Designing a nanobody against GlmU from Ahrensiaceae

This site on the bifunctional protein GlmU poses a problem of mixed chemistry. Its loops crowd acidic and basic side chains together, so a charge that pairs with one residue may repel the next, while nearby hydrophobic surfaces call for close nonpolar packing. All structures and binding effects here are predictions from modelled interfaces, not measurements.

Target sequence: MIGAIVLAAGRSTRFGEENKLLAEWGGKPLVRHVVDAALASQLDRVVVVTGHEPELVEAALQEGIATIQNYEFREGMAGSIRAGSYRLQGHMHVMVLLGDMPLVTSQHIDRMIAAFDGERIVAATCDGEIGNPVLFPKTQFAPLKCLDGDRGARSLMSENSTITVEIGQAAARDFDTQDELIAHSTGPNTS

Starting nanobody: QVQLVESGGGLVQPGGSLRLSCAASGFTLSSADVGWYRQAPGKQRELVARFLTRIVTDYADSVKGRFTISGDNAKNTVYLQMNSLKPEDTAVYYCNADRSGSLLDPEEYDYWGQGTQVTVSS

Predicted starting complex, target first:
């Protein structure tokens, strides 16, 4: 079984701005894109980890989706991973997805699942550079829950053999793109 | 080391245009959420426009259709094109670069520029 943890803890709002996960893009809240992709994929279970404004984030999702709030979301990613793993309630392989990466599709997720051998980490790539999402075999789940703020999951990938699946810009948070992304962001404006 | 530097402010007549620039050094803007904020005398700082993950643009209602946020990754710079300027747009404009930690890159930051004055008066 492969479960998903969607990280949607967000950042605090300031100066009247809306939580970025709730900003509308492509006709729905930003977070909804990756959650919809996960639910449409071959993933066996999906959990969304909330933090900032949990009621608003939950309202943006399908009714009945499994959620859990990380009350300490400001202190790093590891707490959200631990909360999500508790909510999954199983000894399973885990795909970690970021709630603010709306270009990830169910086809991208399914290609990563198809590449998975049950033993090695599977990482998405953009032009060969490792990005998100990342699928961890259950043997790596305990180390994953113990990551601290000074070390990301990259240390696990450098210490272990890793399968890569190229999904293009969907894997990147550090875009080396010109004005093309701006054209994407001029989609339907519902404000 | 780490800096955000705004430029392009100035005095302009109502209906005029300005383009603000926010140049980063010591870190990469393309990995951050970037926002333009403004503060008029006697008022609280408010969001003007933001770039979320280089994909989503969001604008304050008061500037929609008049202001455009854009970026140039090669120059590590974000812009705010301001058209049809009104006296109500008079403020100090600040650039913000904000990044929360991620699974792969746990480093986080919240950087602010010093601001650039925009004055719209006849």

Numbering runs sequentially along each chain, not by an antibody scheme. At the start, the nanobody's CDR2 lies against the target's Trp25, Pro102 and Leu103, while CDR3 reaches a hydrophobic pocket around the target's Val96 and Phe136. Each round mutates the working design, meaning the best nanobody so far.

Round 1 changes Thr57 to Leu in CDR2, and Leu103 to Ile and Glu107 to Arg in CDR3. Thr57 grazes the target's Ser185, the nanobody's Leu103 sits in the pocket, and Glu107 has no steady partner. The predicted grip is tighter, and this becomes the working design. The pose shifts: Ile103 reaches the target's Ile81 and Leu144, Arg107 rests on its Asp150, and Leu57 brushes its His184. Better pocket filling and a positive charge beside an acid may both help.

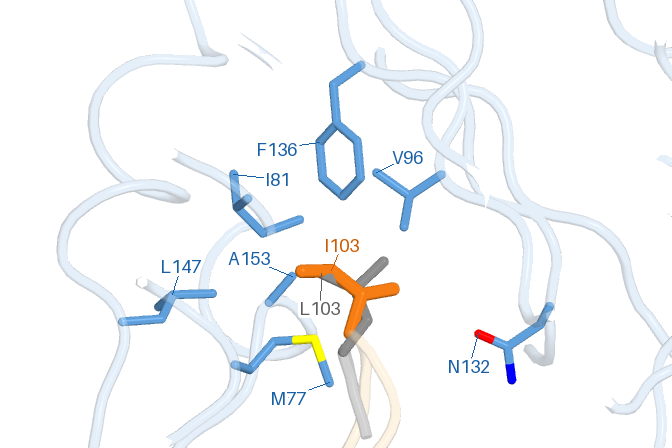
Leu103 to Ile near the target's Ile81, Val96 and Phe136, with the old side chain gray, the new one orange and target residues blue. Throughout, dashed lines are the polar contacts of just the one model drawn; the text counts only contacts that most of the models share.

Round 2 changes Asp98 to Glu and Pro106 to Gly in CDR3. Asp98 forms salt bridges with the target's Arg11 and Lys20, and Pro106 lies on its Asp150, Arg151 and Gly152. The model gives impaired binding. Gly106 makes a backbone hydrogen bond with the target's Asp150, but Glu98 loses both bridges and approaches its Glu17, a likely repulsion in this variant.

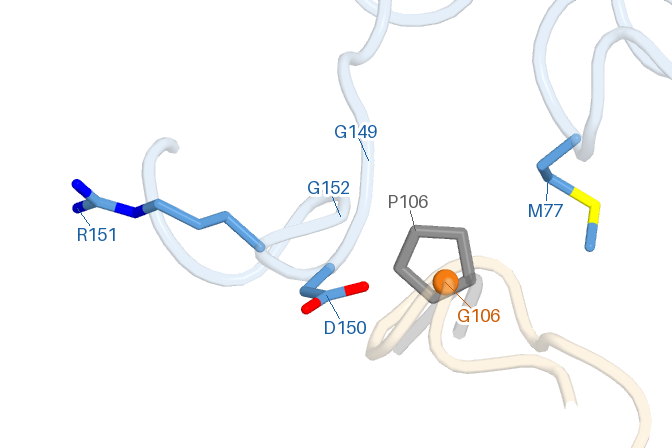
Pro106 to Gly beside the target's Asp150, Arg151 and Gly152.

Round 3 changes Thr53 to Ile and Tyr59 to His in CDR2, and Tyr109 to Met in CDR3. Thr53 rests on the target's Asp100, Tyr59 has no regular contact, and Tyr109 skims its Arg11. The predicted consequence for complex formation is a large loss. Ile53 adds the target's Pro102, while His59 and Met109 find no partner. The pose moves and the nanobody's Arg50 and Val56 lose contacts, which may outweigh the added packing.

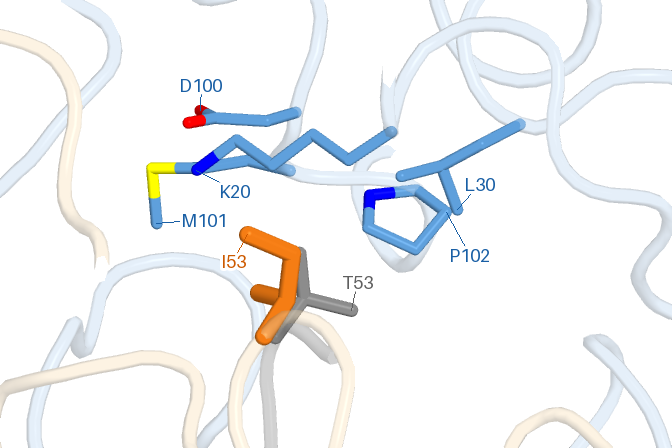
Thr53 to Ile near the target's Asp100 and Pro102.

Round 4 changes Arg54 to Gly in CDR2 and Asp98 to Glu. Arg54 pairs with the target's Asp179, and Asp98 with its Arg11 and Lys20. The modelled interface binds worse. In a shifted pose, Glu98 engages the target's Thr13 and Arg14, but Gly54 holds nothing and the nanobody's Leu52 and Thr53 lose their packing. A loosened CDR2 is a plausible cause.

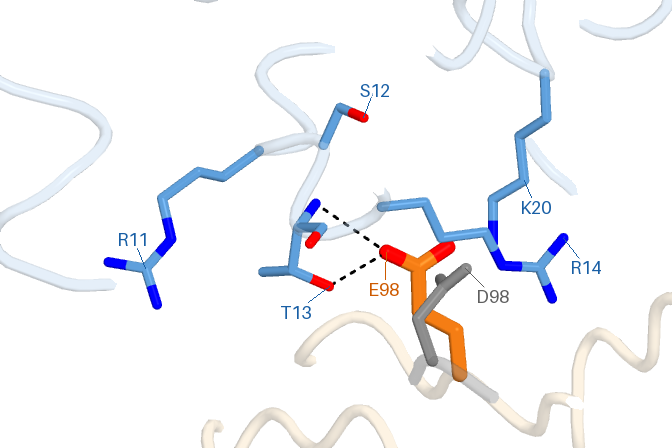
Asp98 to Glu among the target's Arg11, Thr13, Arg14 and Lys20.

Round 5 changes Asp58 to Gln in CDR2, along with Asp98 to Glu and Pro106 to Gly. Asp58 only brushes the target's Ala23, and the other two touch what they did before round 2. Predicted binding is better, and all three mutations are carried forward. Gln58 hydrogen-bonds to the target's Glu18, Glu98 pairs with its Arg11, and Gly106 again bonds to its Asp150 backbone. Only Gln58 separates this variant from round 2, so it makes the difference in this background, probably by replacing an acid with a neutral hydrogen-bond donor near the target's glutamates.

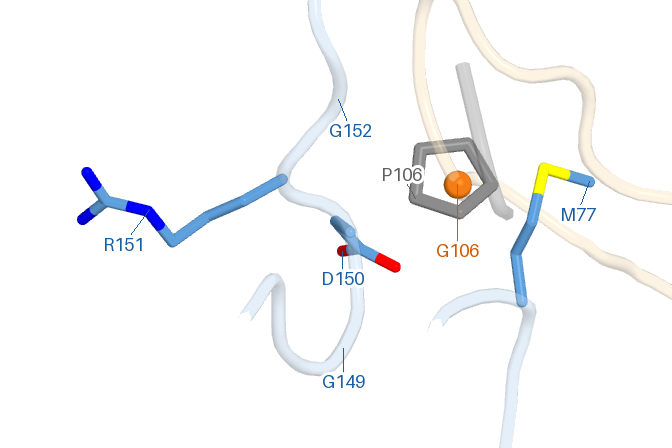
Pro106 to Gly alongside the target's loop from Gly149 to Gly152.

Round 6 changes Thr28 to Arg in CDR1, and Ser100 to Pro and Asp110 to Tyr in CDR3. Thr28 has no partner, Ser100 touches the target's Arg11 and hydrogen-bonds to its Arg173, and Asp110 pairs with its Arg14. Computed affinity falls sharply. Arg28 stays unengaged, Pro100 keeps only a backbone bond to the target's Arg173, and Tyr110 lies on its Arg11. Losing a hydroxyl and a salt bridge beside these arginines probably contributes.

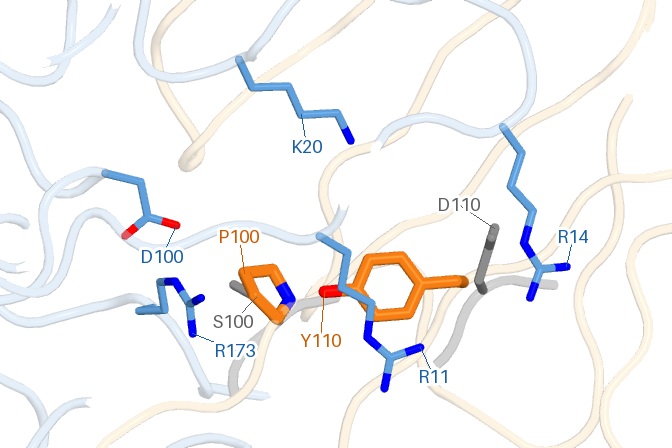
Ser100 to Pro and Asp110 to Tyr near the target's Arg11, Arg14 and Arg173.

Round 7 changes Arg50 to Leu and Leu52 to Ala in CDR2. Arg50 lies on the target's Glu17 and bonds to its Glu18 backbone, while Leu52 presses on its Lys20. The modelled grip is much looser. Leu50 takes up the target's Lys20, and Ala52 touches nothing steadily. Leucine offers that acidic loop neither charge nor a side-chain hydrogen bond, a likely part of the cost.

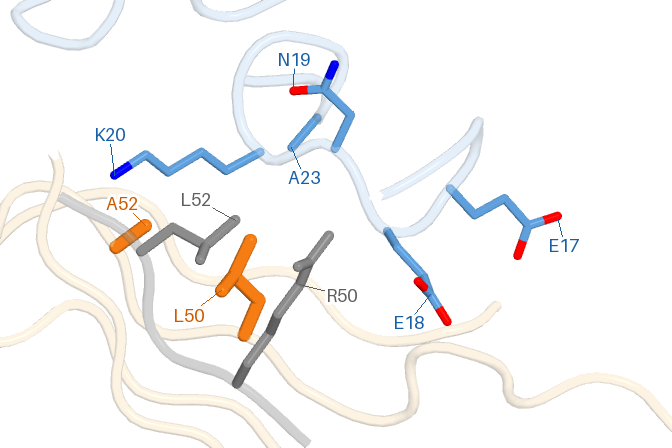
Arg50 to Leu and Leu52 to Ala near the target's Glu17, Glu18 and Lys20.

Round 8 changes Thr28 to Glu and, in CDR3, Asp105 to Gln. Thr28 is unengaged, and Asp105 skims the target's Asp150 to Gly152. The model predicts weaker binding. Neither position changes partners, so their own contacts do not explain the result, though the nanobody's Ser31, Ser102 and Ile103 lose some packing.

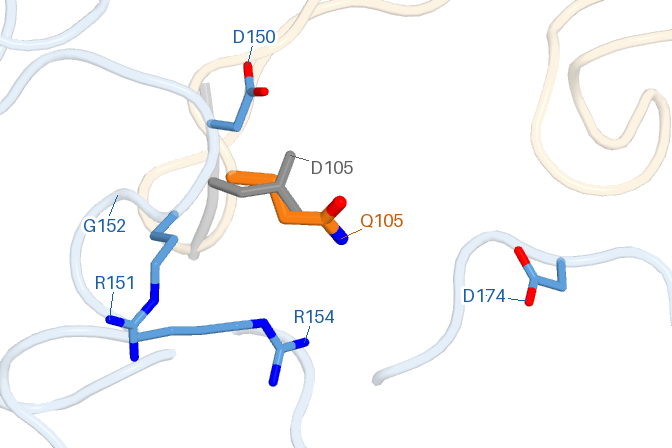
Asp105 to Gln beside the target's Asp150, Arg151 and Gly152.

Round 9 changes Arg50 to Tyr and Ile103 to Gly. Arg50 holds the target's Glu17 and Glu18, while Ile103 fills the pocket lined by its Ile81, Val96, Val134, Phe136 and Leu144. Complex formation suffers a large predicted loss. No reliable pose emerges, so new contacts are unknown. Glycine would leave the pocket empty just as the acidic loop loses its arginine, and either could be costly.

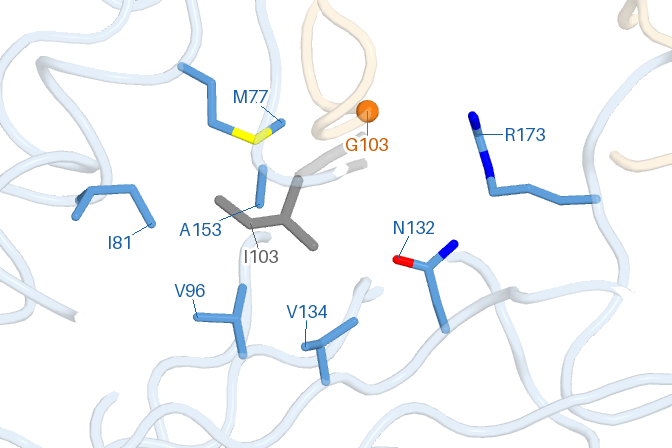
Ile103 to Gly, overlaid on the earlier design's pose, near the target's Ile81, Val96 and Val134.

Round 10 changes Phe27 to Arg in CDR1, Tyr59 to His, and Gly101 to Ser in CDR3. The first two have no steady partners, and Gly101 grazes the target's Met77 and Arg173. The interface is expected to bind far worse. The replacements touch no more or less than before, leaving the drop unexplained. Phe27 often supports the fold of CDR1, so the damage could be internal.

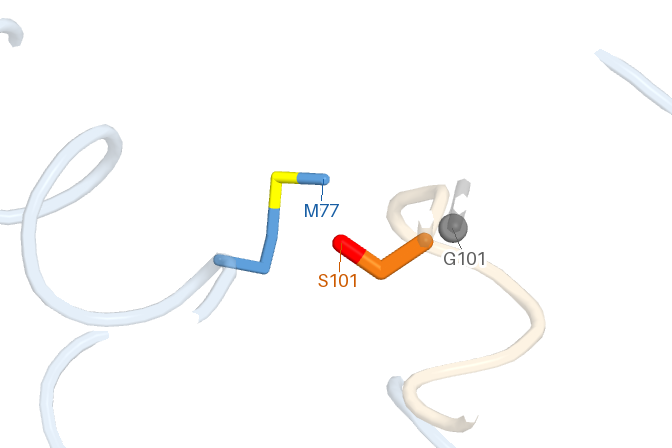
Gly101 to Ser beside the target's Met77.

Round 11 changes Arg50 to Tyr, Leu52 to Gln and Ile55 to Leu, all in CDR2. Arg50 contacts the target's Glu17 and Glu18, Leu52 its Lys20, and Ile55 its Trp25, Pro102 and Leu103. Predicted binding falls far below that of the working design. Leu55 extends to the target's Phe175 and His184, but Tyr50 turns to its Lys20, which Gln52 hardly reaches. As in round 7, giving up Arg50 and Leu52 seems to cost more than new contacts repay.

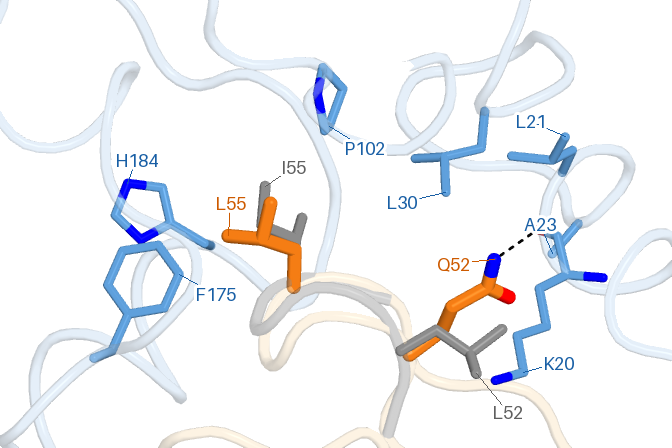
Ile55 to Leu and Leu52 to Gln near the target's Lys20, Pro102, Phe175 and His184.

Round 12 changes Thr28 to Leu and Ser31 to Trp in CDR1, and Ser102 to Tyr in CDR3. Thr28 is free, Ser31 touches the target's Asp174, and Ser102 its Leu98 and Arg173. Modelled affinity goes down. Leu28 reaches the target's Asp176, and both new aromatics pack against and hydrogen-bond to its Asp174. Contacts increase, but covering acids with bulky groups may carry a desolvation cost.

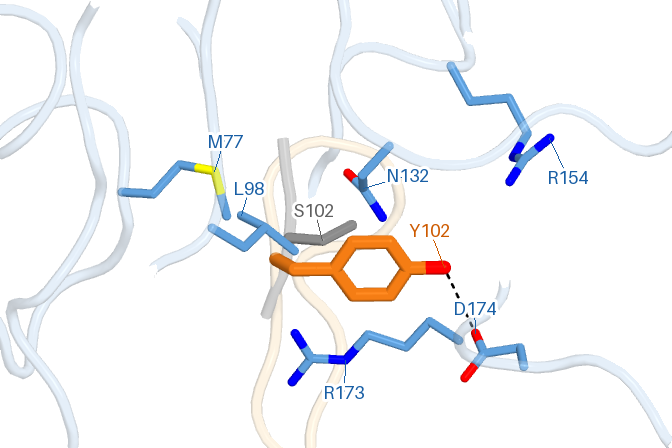
Ser102 to Tyr among the target's Leu98, Asn132, Arg173 and Asp174.

Round 13 changes Ala32 to Tyr in CDR1 and Gly101 to Pro. Ala32 has no partner, and Gly101 lightly touches the target's Met77 and Arg173. The predicted grip tightens, giving a new working design. Neither replacement adds a contact, but the pose shifts and the nanobody's Glu98 gains a salt bridge to the target's Arg14. Proline may stiffen CDR3 in a useful shape, although its effect cannot be separated from that of Tyr32.

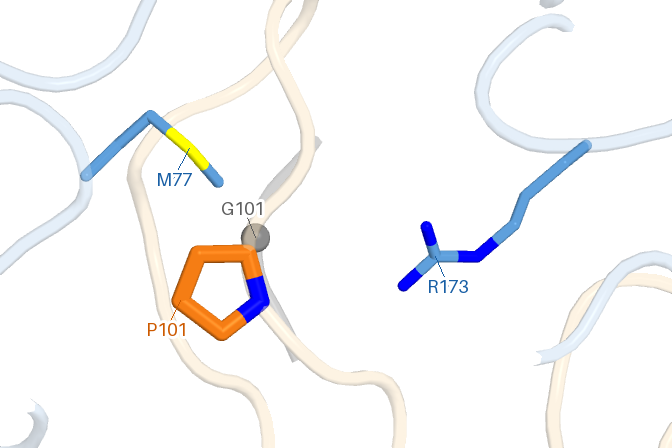
Gly101 to Pro beside the target's Met77 and Arg173.

Round 14 changes Asp33 to Asn in CDR1, Ile55 to Ser and Pro101 to Ile. Asp33 pairs with the target's Lys20 while lying near its Asp100, Ile55 covers the Trp25 patch, and Pro101 brushes the target's Met77 and Arg173. The model reports severely impaired binding and cannot place the nanobody with confidence. Removing a charge, a hydrophobic contact and a backbone restraint together may simply be too much.

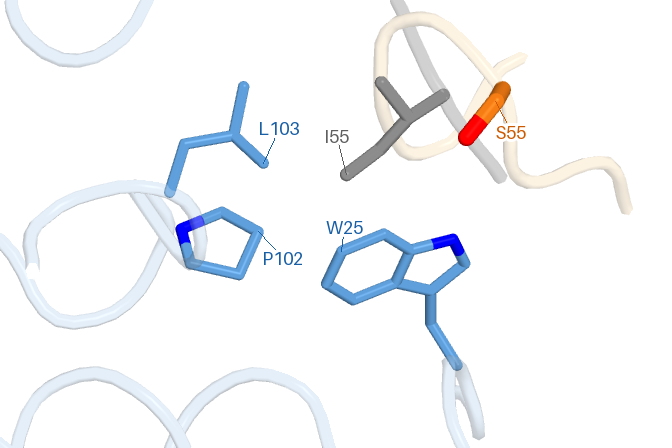
Ile55 to Ser, overlaid on the earlier design's pose, near the target's Trp25, Pro102 and Leu103.

Round 15 changes Pro101 to Tyr, Glu108 to Tyr and Asp110 to Trp in CDR3. Pro101 makes only glancing contact, Glu108 pairs with the target's Arg11, and Asp110 with its Arg11 and Arg14. The computed effect on complex formation is a loss. The pose shifts, with Tyr101 on the target's Gly76 and Met77, Tyr108 on its Arg11 and Trp110 on its Arg14. Aromatic packing apparently fails to make up for the salt bridges, the proline or both.

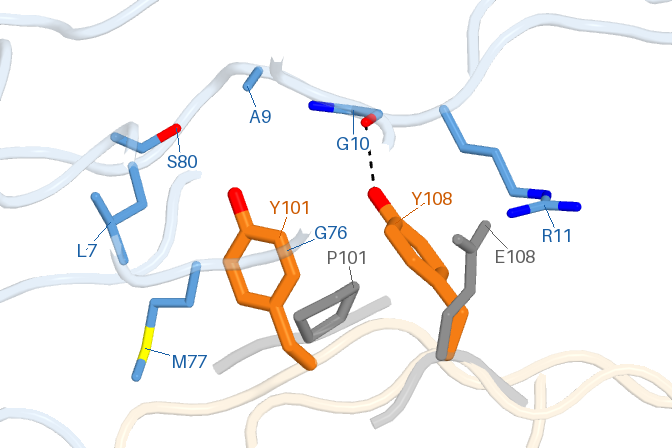
Pro101 to Tyr and Glu108 to Tyr near the target's Arg11, Gly76 and Met77.

Round 16 changes Pro101 to Leu and Asp110 to Glu. Pro101 skims the target's Met77 and Arg173, and Asp110 bridges its Arg11 and Arg14. The modelled interface binds worse. Glu110 keeps both bridges and Leu101 meets the target's Gly76 and Met77, but the pose moves and the nanobody's Arg99 and Ser102 lose their bonds to its Asp174. With the charge preserved, altered loop geometry is the likelier cause.

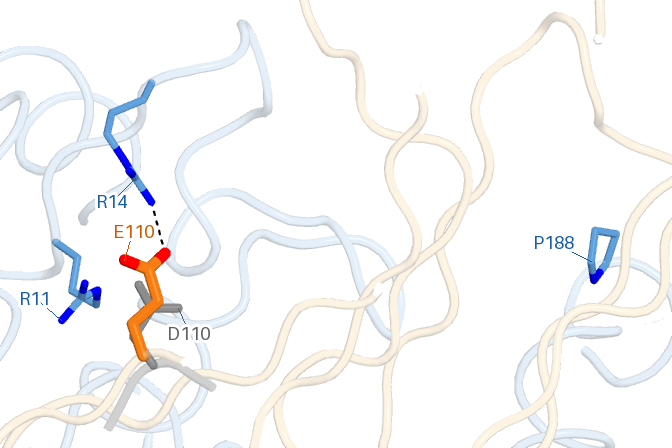
Asp110 to Glu near the target's Arg11 and Arg14.

The best design overall comes from round 13, with a confidently modelled interface and far better predicted binding than the start. It carries Ala32 to Tyr, Thr57 to Leu, Asp58 to Gln, Asp98 to Glu, Gly101 to Pro, Leu103 to Ile, Pro106 to Gly and Glu107 to Arg.

Final nanobody: QVQLVESGGGLVQPGGSLRLSCAASGFTLSSYDVGWYRQAPGKQRELVARFLTRIVLQYADSVKGRFTISGDNAKNTVYLQMNSLKPEDTAVYYCNAERSPSILDGREYDYWGQGTQVTVSS

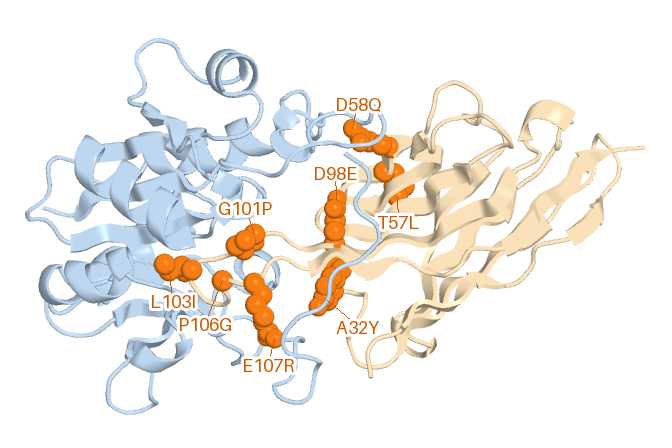
The whole final complex, with the target pale blue, the nanobody pale orange and side chains that differ from the start as orange spheres.

The predictions favor aliphatic side chains on the target's hydrophobic surfaces: the nanobody's Ile103 in the Val96 pocket, Leu104 beside it and Ile55 on the Trp25 patch. They favor acids at nanobody positions 98, 108 and 110 facing the target's Arg11 and Arg14, with Asp33 and Leu52 against its Lys20. The target's Glu17 and Glu18 are best met by Arg50 and a neutral Gln58, and CDR3 fares best with Pro101 between small serines. Since mutations come in groups, most of these preferences are inferences. The models argue against shrinking the hydrophobic anchors, replacing Arg50, trading salt bridges for aromatic rings and adding bulk merely to gain contacts.